# Reviewing a nanobody against a Rhodobacterales DUF4164 protein

An arginine sits amid the leucines and isoleucines of a helical surface on the target, a DUF4164 domain-containing protein from Rhodobacterales. The binder is a 118-residue nanobody, with numbering sequential along each chain. All structures and outcomes here are computed rather than measured, and real binding may differ.

Target sequence: MSGQSRSIEAILKDRLEVTLQIAEANTTQLRLNQKASGMMVLDLKDERDGVADSAHEDEQARNDAARDANLNKITDLEKKLSALDEELETVITKER

Starting binder: ELQLVESGGGLVQAGGSLTVSCAASGFTFGIFLMHWSRQAPGKERELVATITRGGYIYYADTVKGRFTISRDNAKNTLYLQMNSLKPEDTAMYYCAREERGPYFNLYWGQGTQVTVSG

Here is the predicted structure of the unmutated complex.
């Protein structure tokens, strides 16, 4: 079967879901960034008090990994959004 | 300050009409895509109506023929005229403005509640 263009409604439905996923992922990124800032304050306090605390270092590493993973998720979602916008423009142009 | 403020919601009886509006402030109306969406308690957010980058208007099948989207660029305001309202139209109504640049920017308002009784 040759490929047919999807309906505008089907494209827009998928597009709404992607934009909501981006919004959720952006909220997650903000939370992880705020957590990273808080751990920087704790590290400065430990250095001032002369305390080495590897639990903070381990949590920072986990949070940094989560931040990187979430940024990759956002990038992939934005690529999906761009593809949906290209598809939408193509269908709209044909239906003009 | 970038703001989108929805207004005009309220309680109406089934079969009635209501117009909700969305005023934009704090940015130019250089527009990519604007839309109305809605969300009822316990349900997924649903696209209602959109004005695309090329100026095309699209309506979800559930509201086609009953709702009309429009905008007034001089007032930076987006409208949704809702006629023949049904209890199923009860939801929080959100307007959104999207911008595309190096990354996606999405602006949402706080929403305006529309409640259709009967």
């Amino acid at each position: 079967m040759s490929g047919q263009s999807r309906s505008i409604e089907a494209i827009l439905k998928d597009r709404l879901e992607v934009t909501l996923q981006i919004a959720e992922a952006n909220t997650t990124q903000l939370r992880l960034n705020q957590k990273a800032s808080g751990m920087m304050v704790l590290d400065l306090k430990d250095e001032r008090d002369g305390v080495a605390d590897s639990a903070h270092e381990d949590e920072q590493a986990r949070n940094d990994a989560a931040r990187d993973a979430n940024l990759n998720k956002i990038t992939d979602l934005e690529k999906k959004l761009s593809a949906l916008d290209e598809e939408l423009e193509t269908v709209i142009t044909k239906e003009r | 300050e970038l703001q989108l403020v929805e207004s005009g919601g309220g309680l109406v009886q089934a079969g009635g009409s209501l117009t909700v509006s969305c005023a934009a402030s704090g940015f130019t109306f250089g527009i990519f895509l604007m839309h109305w969406s809605r969300q009822a308690p316990g349900k997924e957010r649903e696209l209602v109506a959109t004005i695309t980058r090329g100026g095309y208007i699209y309506y979800a099948d559930t509201v086609k023929g009953r709702f009309t989207i429009s905008r007034d660029n001089a007032k930076n305001t987006l409208y949704l005229q809702m006629n023949s309202l049904k209890p199923e139209d009860t939801a929080m109504y959100y307007c959104a403005r999207e911008e595309r640049g190096p990354y996606f920017n999405l602006y949402w308002g706080q929403g305006t509640q529309v409640t259709v009784s009967g």

In the starting model, that arginine, target Arg15, forms a salt bridge with binder Glu98 in CDR3. Binder Phe104 rests against target Thr19, Ile22, Glu78 and Leu81, while CDR2 reaches target Glu9, Leu12 and Ile92. Each step mutates the reference, meaning the best design so far.

## 1. L33W+R53Y+Y58N

The verdict on L33W+R53Y+Y58N is a predicted impairment. In the reference, binder Tyr58 hydrogen-bonds to target Glu9 and lies against Leu12, binder Leu33 grazes target Arg15, and binder Arg53 has no stable partner. Asparagine may give up useful hydrophobic surface, but the variant cannot be placed reliably, so the cause stays open.

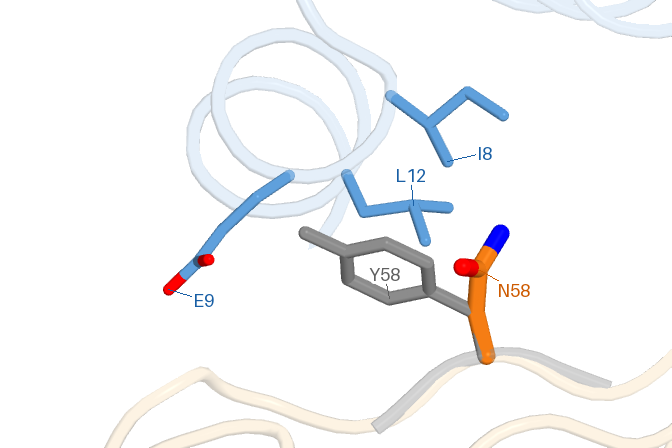
Y58N overlaid on the reference pose, with the old side chain gray, the new one orange, and target Ile8, Glu9 and Leu12 blue. Each close-up shows one of several predicted models, with close polar atoms joined by dashes; only those that persist from model to model count as bonds in the text.

## 2. E98V+F104Y

The binding call for E98V+F104Y is a predicted loss. Valine cannot keep binder Glu98's salt bridge to target Arg15, and tyrosine adds a hydroxyl where binder Phe104 meets target Ile22 and Leu81. Either could be costly, and no dependable pose emerges to tell them apart.

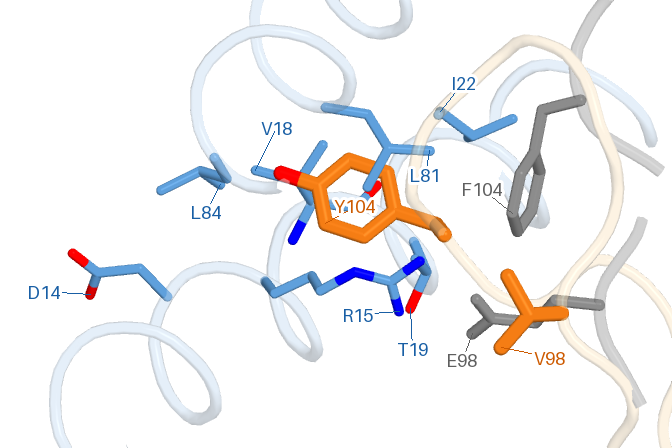
E98V+F104Y overlaid on the reference pose, near target Arg15, Thr19, Ile22 and Leu81.

## 3. P102A+L106N

Compared with the reference, P102A+L106N produces looser predicted binding. Binder Pro102 only brushes target Glu78, as binder Leu106 does target Thr19 and Ala23. These light contacts explain little and the variant's placement is uncertain, though losing proline may make CDR3 more flexible.

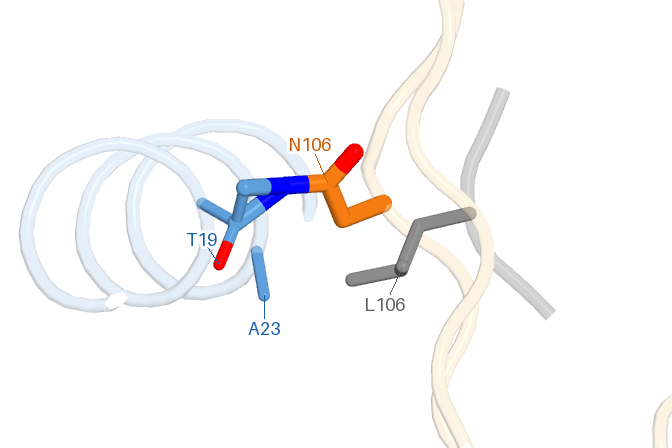
L106N beside target Thr19 and Ala23.

## 4. R53H+E98S

With R53H+E98S, predicted binding goes down. Binder Arg53 has no lasting contact to lose, whereas serine removes the charge that pairs binder Glu98 with target Arg15. That makes E98S the likelier cause, although there is no trustworthy pose to check.

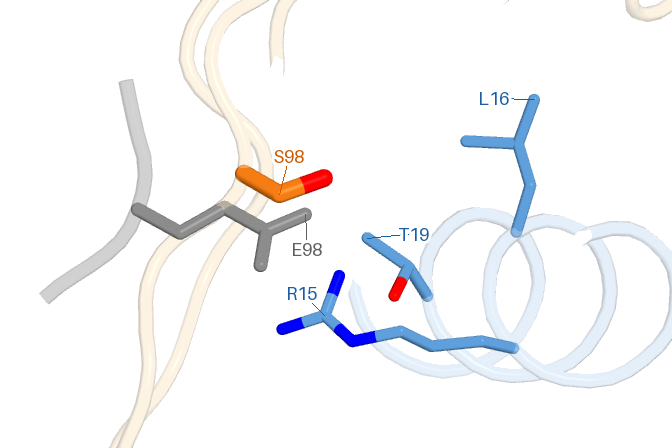
E98S beside target Arg15, Leu16 and Thr19.

## 5. R53A+E98H

In the R53A+E98H variant, the binder's modelled hold is weaker. The same positions change, and again no clear pose results. Histidine, like serine, offers target Arg15 no negative charge, which fits a need for the salt bridge. The starting design remains the reference.

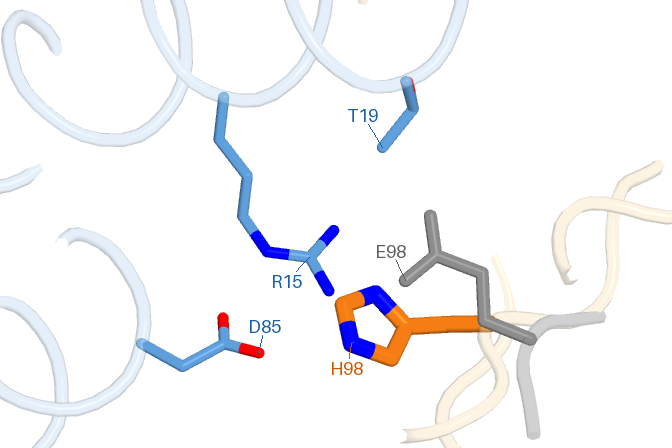
E98H overlaid on the reference pose, near target Arg15, Thr19 and Asp85.

## 6. I57T+Y58V

I57T+Y58V makes predicted binding much stronger. Binder Val58 gives up tyrosine's hydrogen bond to target Glu9 and nestles against Leu12, Lys13 and Leu16. Binder Thr57 just brushes target Leu12, where isoleucine has no regular contact. Elsewhere, binder Leu47 gains target Thr19, and binder Asp61, previously near the like-charged target Glu9, forms a salt bridge with target Lys13.

A compact hydrophobic side chain plausibly lets the binder settle better against the helix, although neither mutation is tested alone. Both are carried forward.

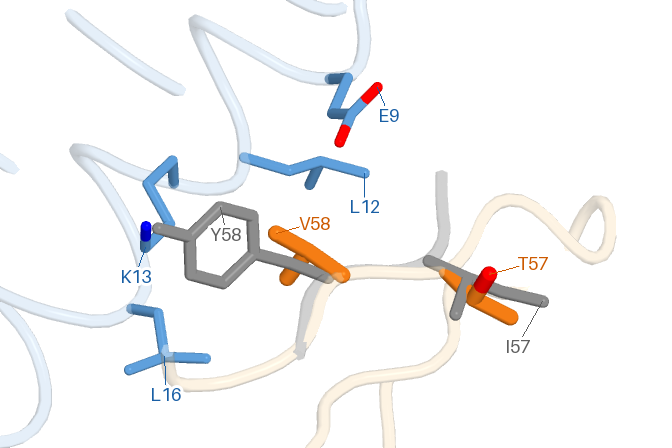
I57T+Y58V near target Glu9, Leu12, Lys13 and Leu16, with the old binder overlaid on the new pose.

## 7. Y56F+P102D

For Y56F+P102D, the computed verdict is a badly impaired binder. Binder Phe56 keeps tyrosine's contacts with target Ile8 and Ile92. Binder Asp102 grazes target Glu78, which the proline no longer steadily touches, and binder Arg100 gains a hydrogen bond to target Ser82. Repulsion between the acids or the missing hydroxyl may matter, but the contacts hardly explain so large a drop.

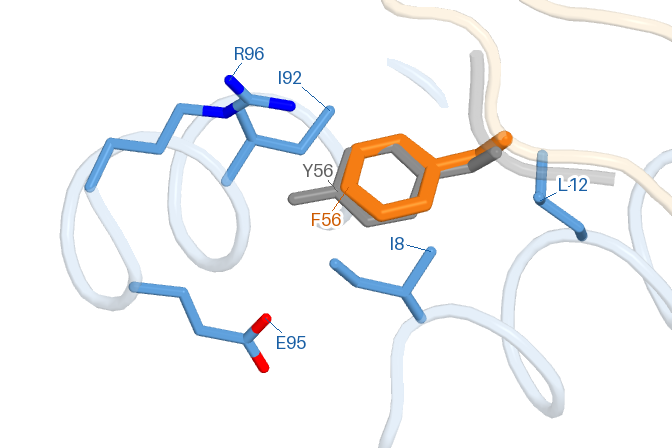
Y56F among target Ile8, Leu12, Ile92, Glu95 and Arg96.

## 8. H35T+Y103F

The call for H35T+Y103F is a large loss in predicted binding. Binder His35 lightly touches target Arg15 and Thr19, while threonine sits against target Leu16 instead. Either ring at binder position 103 only skims target Glu78. Elsewhere, binder Leu33, Leu47 and Tyr56 lose their packing on target Arg15, Thr19 and Ile92 respectively, suggesting a shift across the interface.

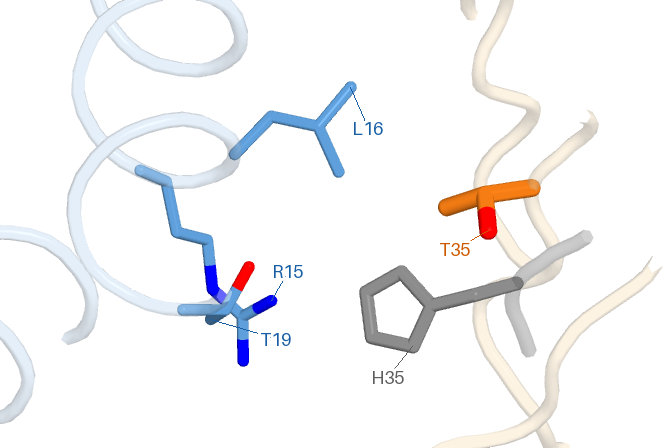
H35T beside target Arg15, Leu16 and Thr19.

## 9. H35E+R100H

Against the reference, H35E+R100H produces far looser modelled binding. Binder Arg100 has no consistent partner in this reference, and binder His35 lies at the edge of target Arg15 and Thr19. Another acid near that arginine might seem attractive, but the variant finds no convincing pose. Crowding negative charge near binder Glu98 is one possible reason.

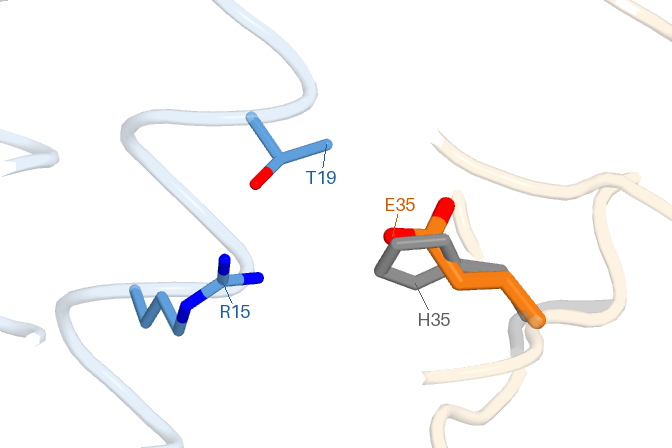
H35E overlaid on the reference pose, near target Arg15 and Thr19.

## 10. H35S+L106S

With H35S+L106S, expected binding goes down sharply. Binder Leu106 leans on target Thr19, which binder His35 also grazes. Small polar serines would probably leave that patch uncovered, though the new geometry is unresolved. Every replacement of His35 so far accompanies a large loss, always alongside another mutation.

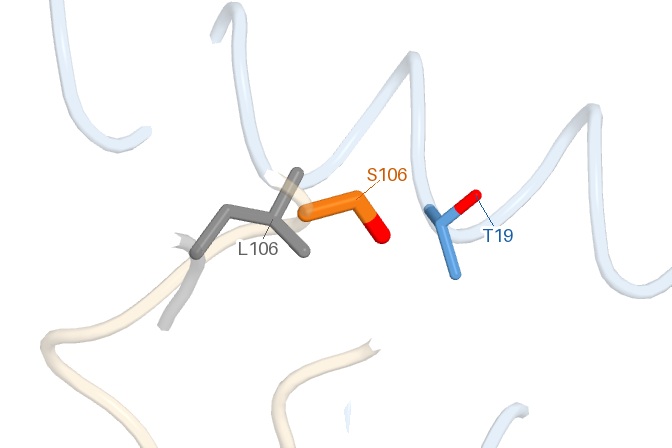
L106S beside target Thr19.

## 11. E98Y+Y103H

In the E98Y+Y103H variant, the predicted hold on the target is much weaker. A bulky neutral ring replaces the binder acid that pairs with target Arg15, while binder Tyr103 has only a glancing contact with target Glu78 at stake. The lost salt bridge is the natural suspect, but no reliable pose confirms it.

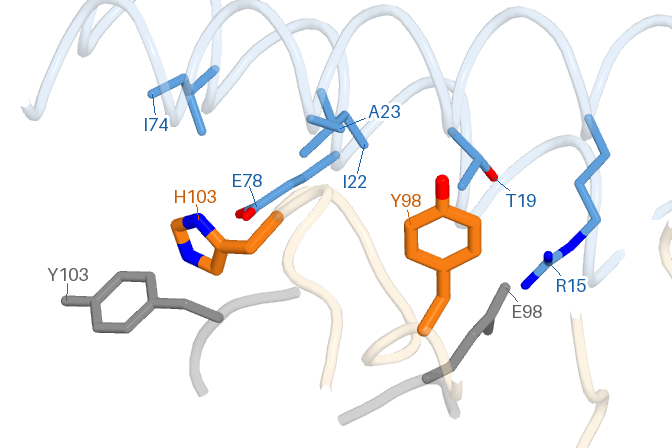
E98Y+Y103H overlaid on the reference pose, near target Arg15, Thr19, Ile74 and Glu78.

## 12. L33F+R53P

L33F+R53P makes computed binding stronger. In CDR1, binder Phe33 keeps leucine's contact with target Arg15 and also reaches target Leu88. An aromatic ring offers a broad surface suited to both arginine and leucine. Binder position 53 has no steady contact before or after, so any contribution from proline is probably through loop shape. Both mutations join the reference.

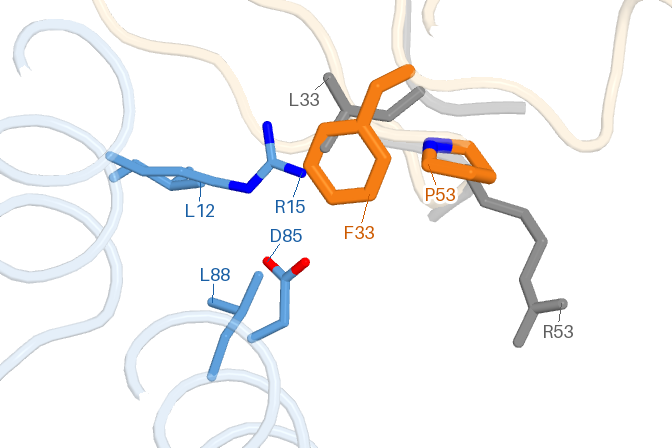
L33F+R53P with target Leu12, Arg15, Asp85 and Leu88.

## 13. P53K+V58Y

The verdict on P53K+V58Y is a severe predicted impairment. Binder Lys53, like proline, finds no lasting partner. Binder Tyr58 keeps valine's contacts with target Leu12, Lys13 and Leu16 and adds Glu9, while binder Thr50 gains target Leu16. However, the salt bridge from binder Asp61 to target Lys13 disappears. This mirrors step 6 and suggests that the large ring obstructs that pairing, although losing proline may also count.

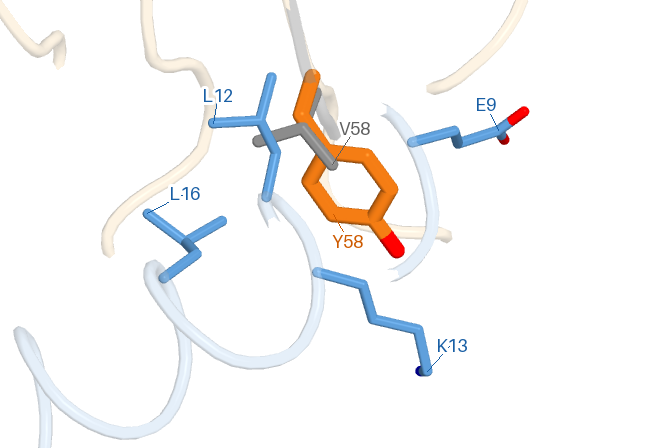
V58Y against target Glu9, Leu12, Lys13 and Leu16.

## 14. F33L+T52N+Y103D

The binding call for F33L+T52N+Y103D is a large predicted loss. The binder gives up the Phe33 ring on target Arg15 and Leu88, makes its Thr52 contact with target Leu12 more polar, and puts an acid where its Tyr103 skims target Glu78. Each could hurt, and without a credible pose none can be singled out.

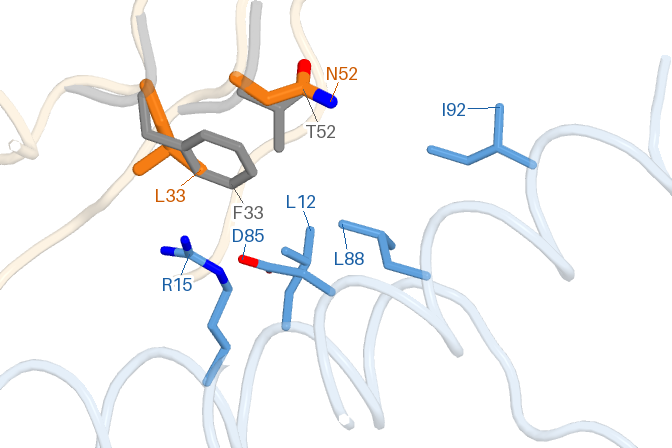
F33L+T52N overlaid on the reference pose, near target Leu12, Arg15, Leu88 and Ile92.

## 15. Y56N+F104I

Relative to the reference, Y56N+F104I produces much looser predicted binding. Binder Asn56 retains target Ile8 but loses Ile92. Binder Ile104 still meets target Ile22, Glu78 and Leu81 and keeps the backbone hydrogen bond to Glu78, but loses Thr19. Both smaller side chains cover less of the target, which probably underlies the drop.

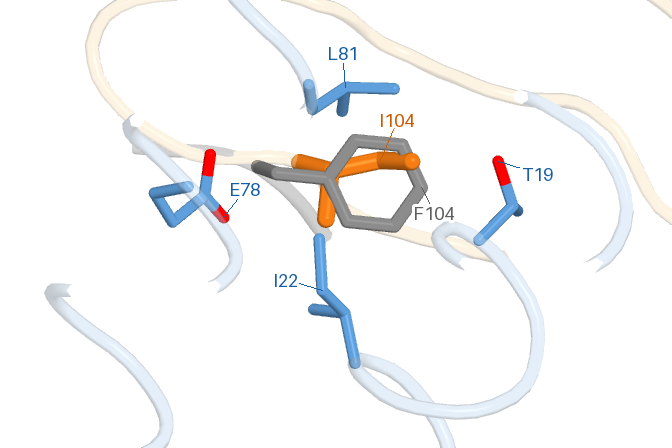
F104I among target Thr19, Ile22, Glu78 and Leu81.

## 16. F29L+G54R+F104H

With F29L+G54R+F104H, modelled binding goes up. Where glycine makes no stable contact, binder Arg54 forms a salt bridge with target Glu89 and lies along Ile92, despite the nearby positive charge of target Arg96. Binder position 29 stays out of steady contact.

Binder His104 loses target Thr19 and Ile22, but keeps the packing on Glu78 and Leu81 and adds a hydrogen bond to Glu78 alongside the backbone one. Binder Tyr103 now presses on target Glu78, binder Asn105 hydrogen-bonds to target Asn26, and binder Leu106 reaches target Ala23. The gain could come from either CDR2 or CDR3, and all three mutations are carried forward.

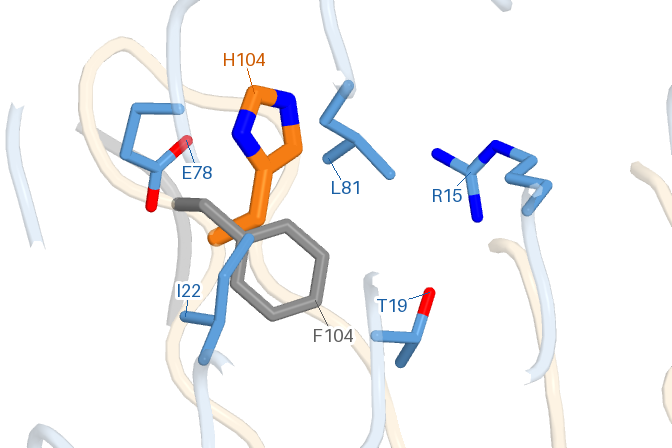
F104H among target Arg15, Thr19, Ile22, Glu78 and Leu81.

## 17. Y56F+T57P+E98R

In the Y56F+T57P+E98R variant, the binder's expected hold is far weaker. Binder Arg98 would face target Arg15 with a like charge in place of a salt bridge. Binder Tyr56, on target Ile8 and Ile92, loses its hydroxyl, and proline may distort the backbone where binder Thr57 brushes target Leu12. Charge reversal seems the likeliest cause, but the complex is too uncertain to show it.

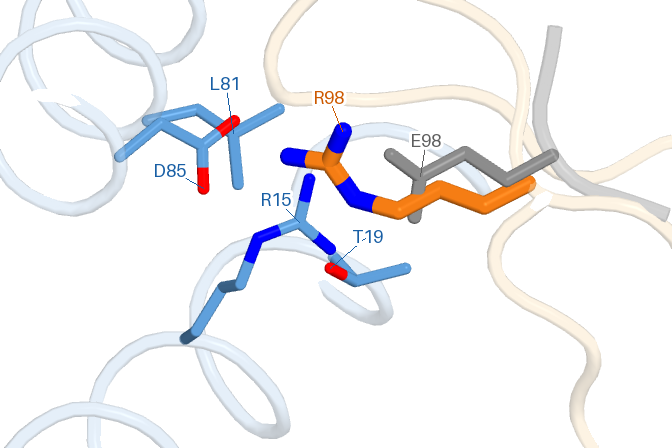
E98R overlaid on the reference pose, near target Arg15, Thr19, Leu81 and Asp85.

## 18. F33W+R54Y

F33W+R54Y makes predicted binding weaker. Binder Phe33 rests on target Arg15 in this reference, and tryptophan adds target Leu12 and Leu88. Binder Tyr103 also gains target Ile74. Binder Tyr54 keeps target Ile92 but loses arginine's salt bridge to Glu89, and the extra packing apparently fails to compensate. Neither mutation is kept.

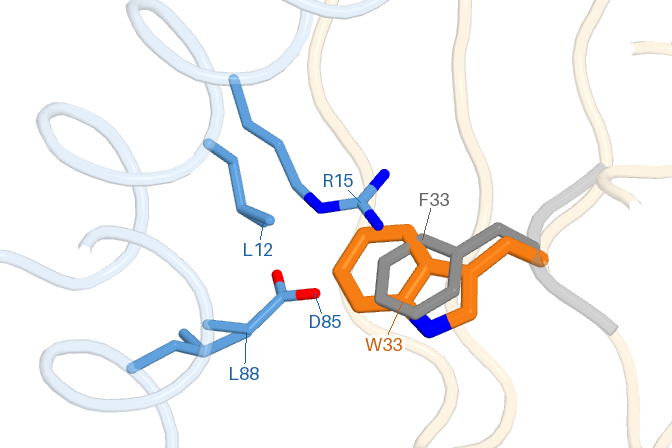
F33W among target Leu12, Arg15, Asp85 and Leu88.

## The resulting design and what the target favors

The best design comes from step 16. It carries F29L+L33F+R53P+G54R+I57T+Y58V+F104H, has a confidently modelled interface, and is predicted to bind far better than the start.

Final binder: ELQLVESGGGLVQAGGSLTVSCAASGFTLGIFFMHWSRQAPGKERELVATITPRGYTVYADTVKGRFTISRDNAKNTLYLQMNSLKPEDTAMYYCAREERGPYHNLYWGQGTQVTVSG

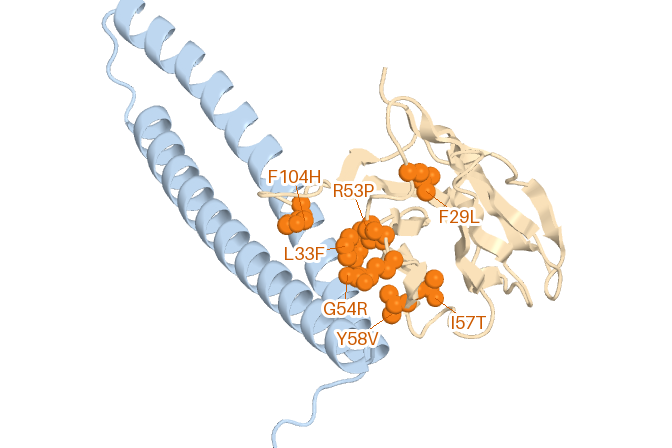
The final complex, with the target pale blue, the binder pale orange, and side chains that differ from the start as orange spheres.

The predictions favor meeting target Arg15 with glutamate at binder position 98 and phenylalanine at 33. Along the same helix, they favor a compact hydrophobic residue at binder position 58 against target Leu12, Lys13 and Leu16. In that arrangement, binder Asp61 and Lys64 pair with target Lys13 and Glu9 respectively, and binder Leu47 covers target Leu16, Thr19 and Leu20.

At one end of the site, the favored design has binder Tyr56 spanning target Ile8 and Ile92, with binder Arg54 supplying a positive charge for target Glu89. At the other, binder His104 provides a ring that both packs and hydrogen-bonds at target Glu78, while the hydrophobic binder Leu106 covers target Thr19 and Ala23.

In the binder, the predictions disfavor replacing Glu98, His35 or Tyr56, restoring tyrosine at 58, making 106 small and polar, or placing acids at 102 or 103 near target Glu78. Added packing also fares poorly when a salt bridge is lost with it. Because every step combines mutations, each of these preferences is an inference from the combinations tried.